# Side-chain edits in a minibinder against a cupin domain protein

The target is a cupin domain-containing protein from Flavobacteriaceae.

Target sequence: MKNFFHTIPFLVFCIISCTTVSAQQDQMDKNMPIIKVVSAIDIAEKVDGKLMRSSTLDVTYGPGGGAVPHRHPGAVYGYVLEGALEFKVEGKPLQTLRAGDAFYEPTMILHEIGRNLSDTSKVRFIAVIVHPRDAKQLVIPENTDKTED

Starting binder sequence: MSLEELFRRKLRKFKNEERAESFVKNFVRAMKVLFNISEEEEKEIEELAKRVYKEVREEIGEDEEEDEDEELANMINIFEMVKAINLWRYRRRR

Folding the sequences together gives this model.
């Protein structure tokens, strides 16, 4: 039903707009990856001449949420704690992972799909990244813009 | 979005200073691990957060709306962090 014939006072629109903008921003935050750092441990062994670190992250996607395509400068070893995760890296088929399932991302592979399967509950997983200590950032968004100027 | 703008949006949600400090501590811990920030960068970011918190509390005054959900209040979109940190580092270098 269209409601444009109900001349709701301007005040009502202002209130709705103000609260809606704040709620939309908070909802977007819930849908995107949220990270807690569990640990960062220097590894004594060198790999390819580089000093390495193991960084452990506790990651949550809210209902309907997920990550944009991205890469990591080290291998990722993951384990799903709760919920269900749609997971795809380049060159491998899409997987559905549930609590108790593990996953793997080779160094710098494109993580194409990381998406919460549920629209009503969260998915939570542990990600262990083994990377050079001098890595400047552990999450590298992929530029997928195909538009030419 | 700049790091200052991100802090203004997040820190205005904390009426309690102790909770705001906990958020900043967790944010800096994440930055140290995810972005390999230096001790100098860490100090600058903490000082920025303290300044922003004071400013937003003075601007808002008695805001009766509090974030009652600690998990929601501490939420940070990691890809917003990537954009904010990269911009902040770029501006720092001149």
């Amino acid at each position: 039903m269209k409601n444009f014939f109900h001349t709701i006072p301007f005040l009502v629109f202002c209130i709705i707009s103000c609260t809606t903008v704040s709620a939309q921003q908070d909802q977007m935050d819930k849908n995107m990856p949220i990270i807690k750092v569990v640990s960062a441990i220097d590894i004594a062994e060198k790999v390819d001449g580089k000093l390495m670190r193991s960084s452990t992250l506790d990651v949550t996607y809210g209902p309907g949420g997920g990550a944009v395509p991205h890469r990591h400068p080290g291998a990722v070893y993951g384990y799903v704690l709760e919920g269900a995760l749609e997971f795809k890296v380049e060159g491998k088929p899409l997987q559905t992972l549930r609590a108790g399932d593990a996953f793997y991302e080779p160094t710098m592979i494109l993580h194409e799909i990381g998406r919460n399967l549920s629209d009503t509950s969260k998915v939570r997983f542990i990600a262990v990244i083994v990377h050079p200590r001098d890595a400047k950032q552990l999450v590298i968004p992929e530029n997928t813009d195909k538009t030419e100027d | 979005m700049s790091l200052e703008e991100l802090f203004r949006r997040k820190l205005r949600k904390f009426k309690n200073e102790e909770r705001a400090e906990s958020f900043v501590k967790n944010f800096v811990r994440a930055m140290k691990v995810l972005f390999n920030i230096s001790e100098e960068e860490e100090k600058e970011i903490e000082e920025l957060a303290k300044r922003v918190y004071k400013e937003v509390r003075e601007e808002i005054g008695e805001d009766e709306e509090e974030d009652e959900d600690e998990e929601l209040a501490n939420m940070i979109n990691i890809f917003e962090m990537v954009k904010a940190i990269n911009l902040w580092r770029y501006r720092r270098r001149r």

All structures are computed, and every effect comes from comparing predicted interfaces rather than from measurement.

## 1. I76V, F79I and E80Q

With I76V, F79I and E80Q, predicted affinity declines from that of the starting design, the first parent. The binder's Phe79 lies against target Met32, Pro33, Ala67, Val68, His70, Val139 and Pro141, whereas Ile79 reaches only Met32 and Val68. Gln80 replaces a like-charge approach to target Asp29 with a hydrogen bond, but gives up the bond to Gln25. Val76, like Ile76, only grazes the target. Losing the broad aromatic face is a plausible cause, although the edits are not separated.

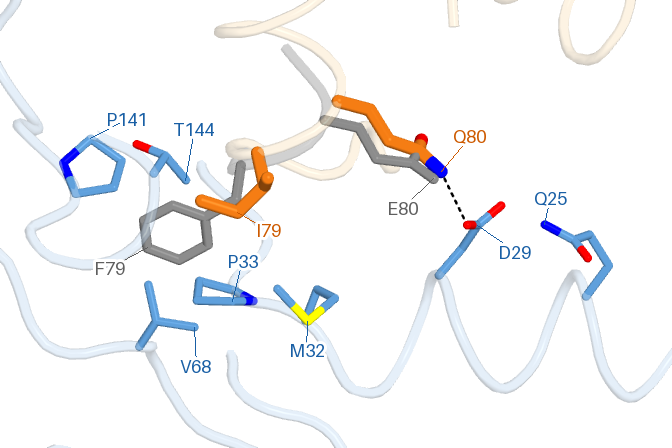
F79I and E80Q near target Gln25, Asp29, Met32 and Val68, with old side chains in gray, new ones in orange and target residues in blue. Here and below, any dashes link polar atoms that lie close in one sampled model; only those that persist from model to model count as bonds in the text.

## 2. N77Q, F79W and R89Y

Following N77Q, F79W and R89Y, the binder is predicted to bind far more weakly. Gln77 keeps its contact with target Met32, Trp79 loses Pro33 and Ala67, and Tyr89 gives up a glancing contact with Lys136. Elsewhere, the salt bridge from binder Arg9 to target Asp29 disappears. The larger indole may fit poorly, but it cannot be blamed alone. The parent stays.

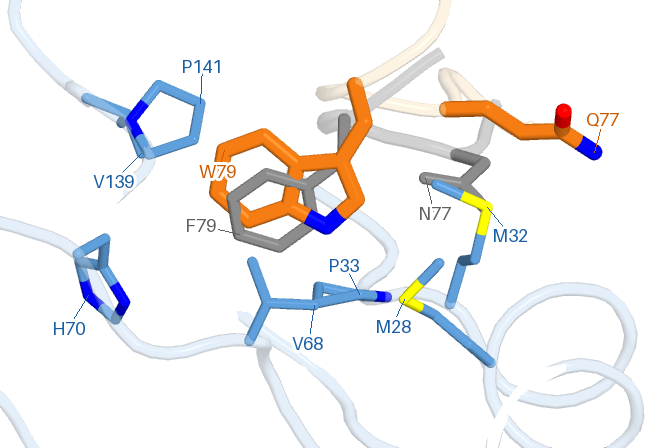
F79W and N77Q with target Met32, Pro33, Val68 and His70.

## 3. M75Q

Modelled binding by the M75Q variant surpasses that of the parent. In this binder loop, Met75 touches target Lys30 and Ile34, while Gln75 touches only Ile34. The gain appears next door, where binder Ile76 now rests on target Ile35 and forms a backbone hydrogen bond with it. The polar glutamine may let the loop settle against this target strand. M75Q is carried forward.

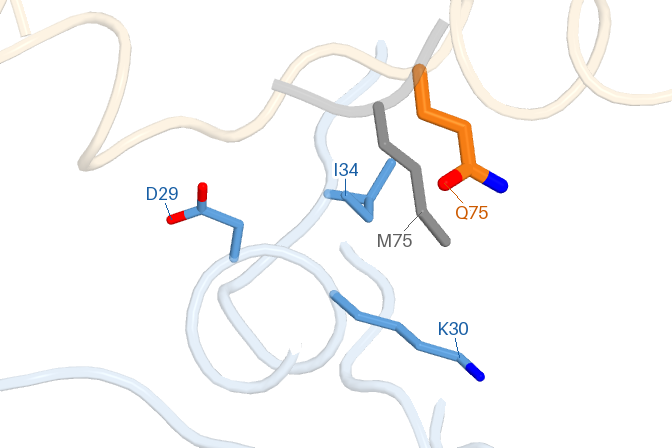
M75Q beside target Asp29, Lys30 and Ile34.

## 4. N36H, I76F and N86D

According to the structural model, N36H, I76F and N86D together decrease binding. His36 improves on the faint contacts of Asn36, bonding to the backbone of target Arg133 and leaning on Lys136. Phe76, however, loses both the packing and the backbone bond with target Ile35, perhaps because a ring is too bulky there. Asp86 remains at the edge of target Gln137. None of the edits is kept.

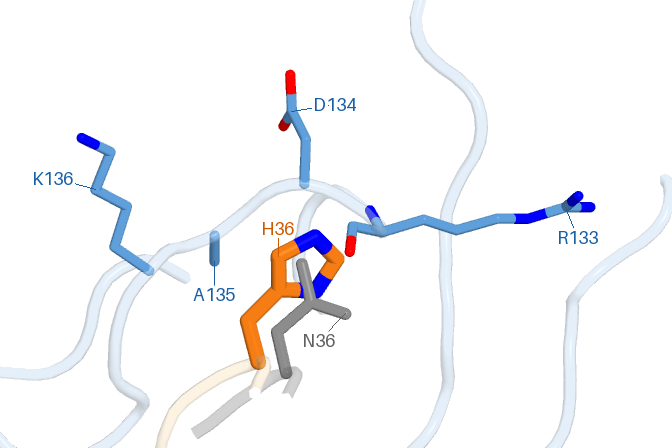
N36H beside the target loop from Arg133 to Lys136.

## 5. F79Y, V82M and N86K

Predicted affinity with F79Y, V82M and N86K improves on the parent's. Tyr79 retains target Met32, Pro33 and Val68 but covers less of the surface than Phe79. The longer Met82 adds target Val139 to the Pro141 contact of Val82, while Lys86 only brushes Gln137. Binder Leu34 also gains target Ile35, as Val33 loses Ala40. Methionine may cover nonpolar surface that tyrosine leaves, though no edit can be credited individually. This variant becomes the parent.

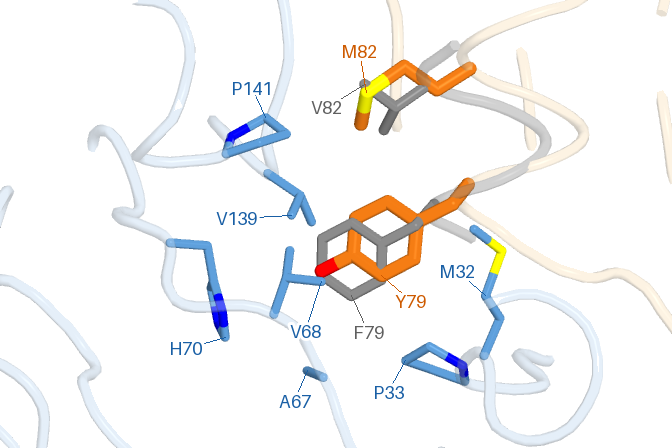
F79Y and V82M with target Pro33, Val68, Val139 and Pro141.

## 6. F35M

After F35M, the binder is expected to hold the target more weakly. Met35, in the second helix, lies against target Gln137 just as Phe35 does, so the local contacts do not explain the decline. Farther away, binder Ile76 loses its packing and backbone bond with target Ile35. That may outweigh the contacts gained between binder Lys13 and target Asp26, and between binder Tyr79 and target Pro141. The parent is retained.

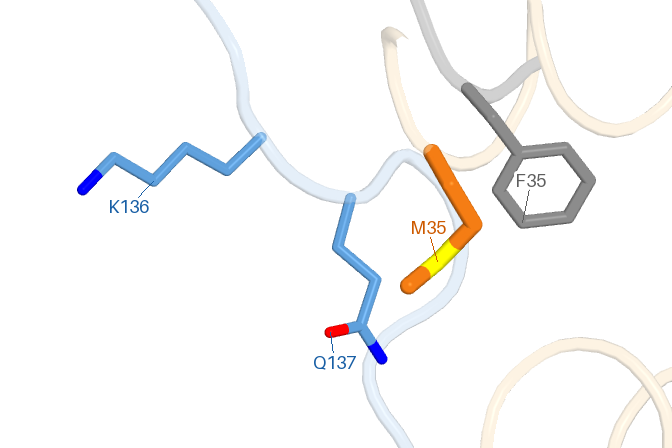
F35M next to target Lys136 and Gln137.

## 7. F35M, I78L and I85Y

The variant combining F35M, I78L and I85Y outperforms the parent in predicted binding. Met35 again meets target Gln137. Leu78 preserves the backbone bond to target Pro33 and the nonpolar contacts with Pro33, Ile35 and Val139, while position 85 makes no lasting contact before or after. Binder Lys86 gains a hydrogen bond to target Gln137.

Since F35M is unfavorable alone, the benefit presumably depends on I78L, I85Y or the combination, perhaps through a subtle change in fit. All three edits pass into the new parent.

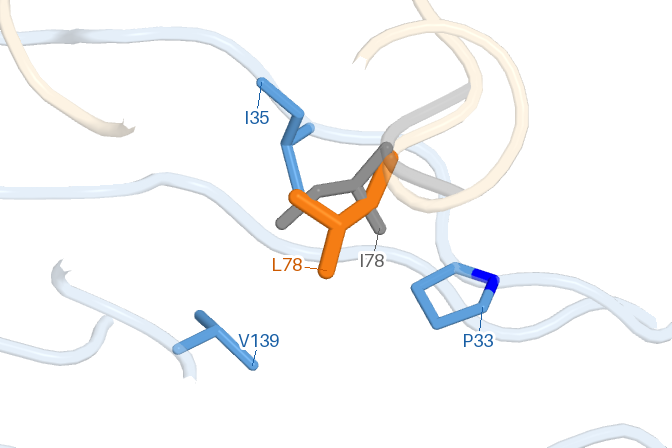
I78L with target Pro33, Ile35 and Val139, with the old binder laid onto the new pose.

## 8. L72W

In the model, L72W leaves binding essentially unaffected. Leu72, in the binder's fourth helix, has no stable target contact in this parent, and Trp72 only skims target Asp29. A larger hydrophobic side chain probably offers little without a surface to bury it against. Leu72 stays.

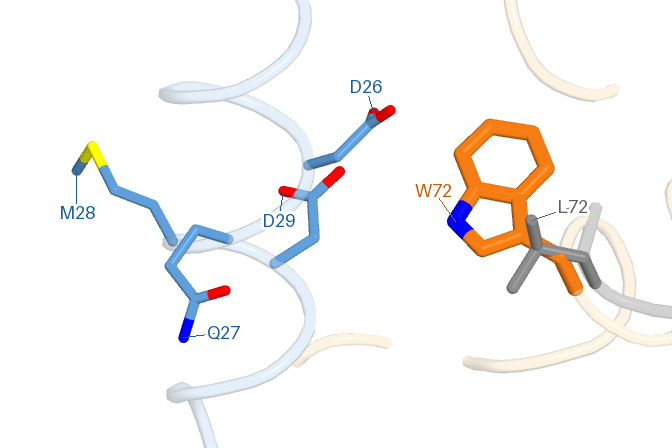
L72W near target Asp26, Gln27, Met28 and Asp29.

## 9. A49F, I76V and K86I

A49F, I76V and K86I bring a decline in computed affinity. Position 49 stays clear of the target. Val76 keeps the backbone bond to target Ile35 but, being a carbon smaller than isoleucine, no longer packs against it. Ile86 loses the lysine's hydrogen bond to target Gln137 and its contact with Asp149. Either loss could matter, as could an effect of Phe49 within the binder. The parent is unchanged.

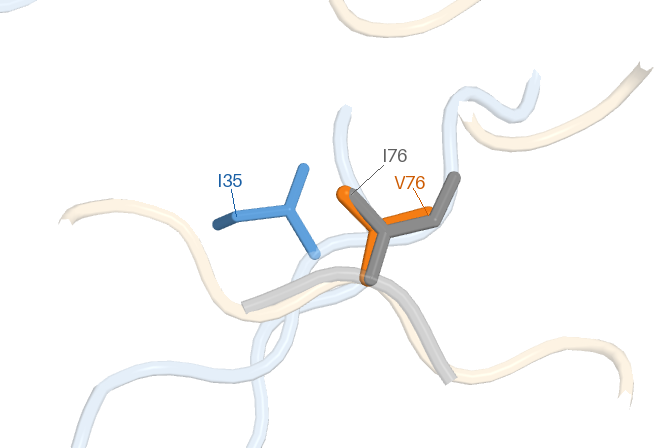
I76V beside target Ile35.

## 10. R29V

Following R29V, the binder is predicted to bind about as strongly as before. Arg29, in the second helix, both rests on target Val37 and hydrogen-bonds to its backbone. Val29 keeps only the packing, which suggests that the bond adds little or that nonpolar contact makes up for it. Arg29 is retained.

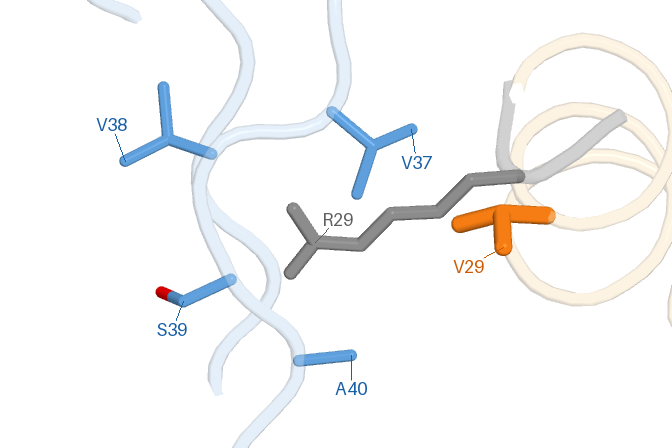
R29V alongside the target strand from Val37 to Ala40.

## 11. E5N, L34I and K86F

Modelled binding by the E5N, L34I and K86F variant resembles that of the parent. Position 5 has no steady partner on the target. Ile34 preserves the contacts with target Ile35 and Leu57 and the backbone bond to Leu138, though it no longer packs on Leu138. Phe86 gives up the lysine's contacts and merely brushes target Gln137. Both changes seem tolerated, unless their effects offset each other. The edits are set aside.

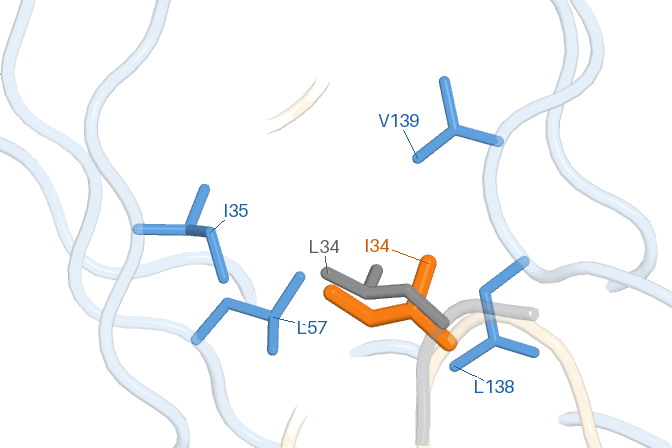
L34I among target Ile35, Leu57, Leu138 and Val139.

## 12. R9E

The structural model indicates that R9E has little effect on binding. Binder Arg9 forms a salt bridge with target Asp29 in the starting design, but has no persistent contact in this parent, and neither does Glu9. Tolerance of a charge reversal suggests that this part of the first helix now contributes little. Arg9 stays.

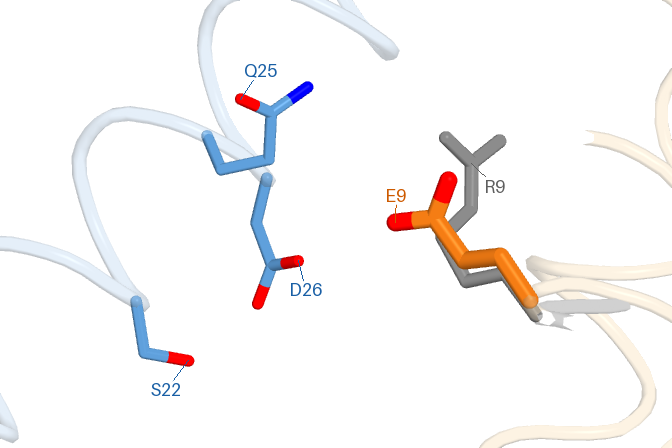
R9E near target Ser22, Gln25 and Asp26.

## 13. M1E

Predicted affinity with M1E shows no real departure from the parent's. Neither methionine nor glutamate at the binder's amino terminus holds a contact with the target, so the added charge has no evident partner. The parent is kept.

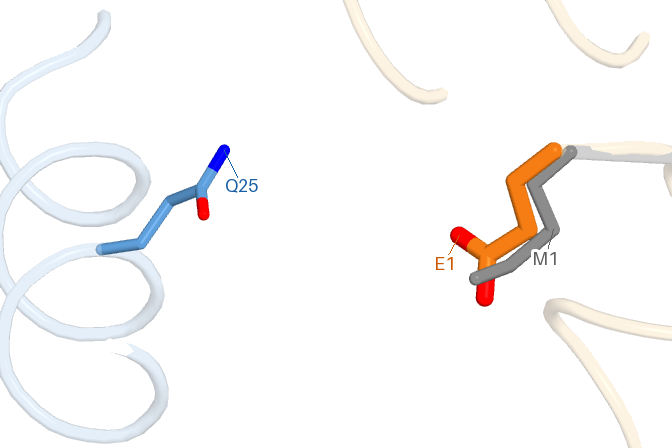
M1E with target Gln25.

## 14. R89N

With R89N, expected binding remains about as strong as before. Arg89, late in the binder's fifth helix, does not steadily engage the target, and the shorter, neutral Asn89 does not either. This edit is not carried forward.

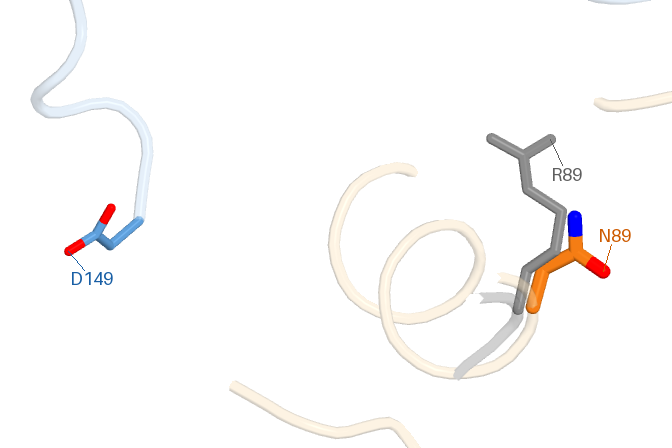
R89N with target Asp149.

## 15. D67E, K86E and R89T

In predicted binding, the D67E, K86E and R89T variant roughly matches the parent. Positions 67 and 89 lack stable target contacts in both forms. Glu86 loses target Gln137 and Asp149, and binder Met35 also lets go of Gln137. Together with the K86F variant, this suggests that the lysine's contacts are dispensable and may not explain the decline in variant 9. The parent stands.

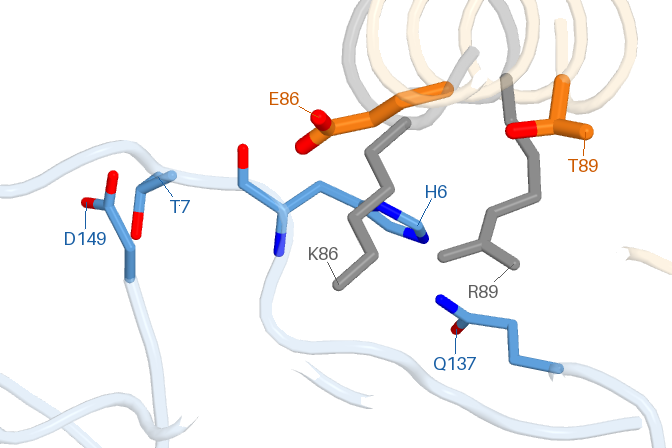
K86E and R89T with target Gln137 and Asp149.

## 16. A30L, I76V and E80D

According to the model, A30L, I76V and E80D sharply decrease binding. Leu30 presses on target Ile35, which Ala30 only grazes, while binder Leu34 loses that contact. Val76 loses both its packing and its backbone bond with the same residue. Asp80 brings a negative charge close to target Asp29. Crowding around Ile35 and charge repulsion are both plausible causes, but their shares are unknown. The edits are dropped.

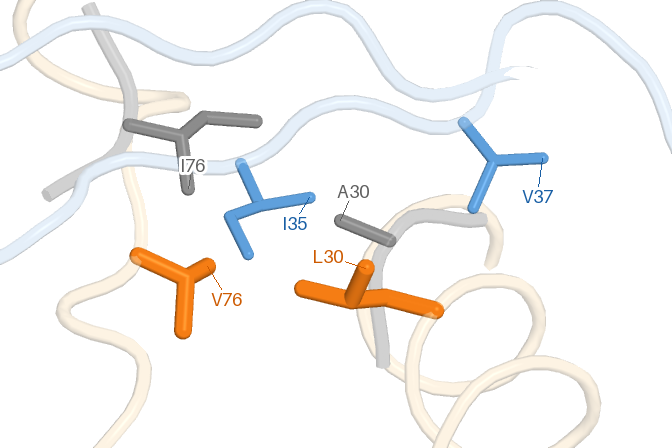
I76V and A30L with target Ile35 and Val37.

## The resulting design

The best design is variant 7, which carries F35M, M75Q, I78L, F79Y, V82M, I85Y and N86K. It is predicted to bind far better than the starting design, and its interface is modelled with confidence.

Final binder sequence: MSLEELFRRKLRKFKNEERAESFVKNFVRAMKVLMNISEEEEKEIEELAKRVYKEVREEIGEDEEEDEDEELANQINLYEMMKAYKLWRYRRRR

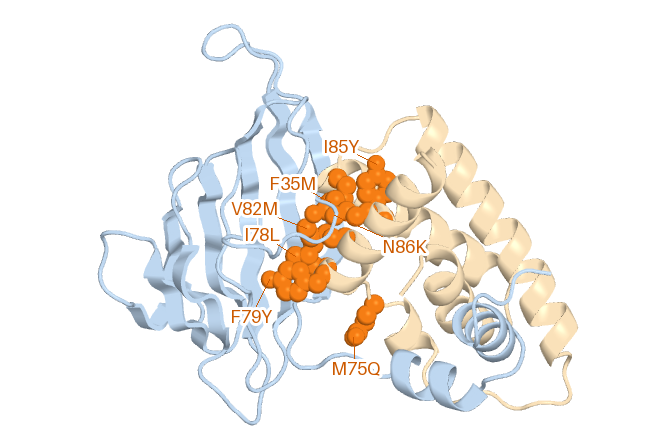
The final complex, with the target in pale blue, the binder in pale orange and side chains that differ from the start as orange spheres.

## What the target wants from a binder

The predictions favor nonpolar packing, secured by backbone hydrogen bonds, along the target's Met32 to Val37 segment and around Leu138, Val139 and Pro141. Binder Ile76, Leu78 and Leu34 all meet target Ile35, and bond to the backbones of Ile35, Pro33 and Leu138 respectively. Medium-sized aliphatic side chains suit these positions, with glutamine preferred to methionine at neighboring position 75.

At binder position 79, the favored designs carry a single aromatic ring. In the final model, Tyr79 lies against target Pro33, Ala67 and Val68 and bonds to the Val68 backbone, while Met82 covers Pro141. Binder positions 29 and 33 supply packing on target Val37. Met35 is favored only in the company of Leu78 and Tyr85.

The predictions argue against valine or phenylalanine at binder position 76, isoleucine or tryptophan at 79, leucine at 30 and aspartate at 80 near target Asp29, although each appears only alongside other edits. Binder positions 1, 9, 72 and 89 tolerate the single edits tried, and the polar contacts at 29 and 86 appear optional. Preserving the fit around target Ile35 seems to matter more than adding bulk or charge at the edges.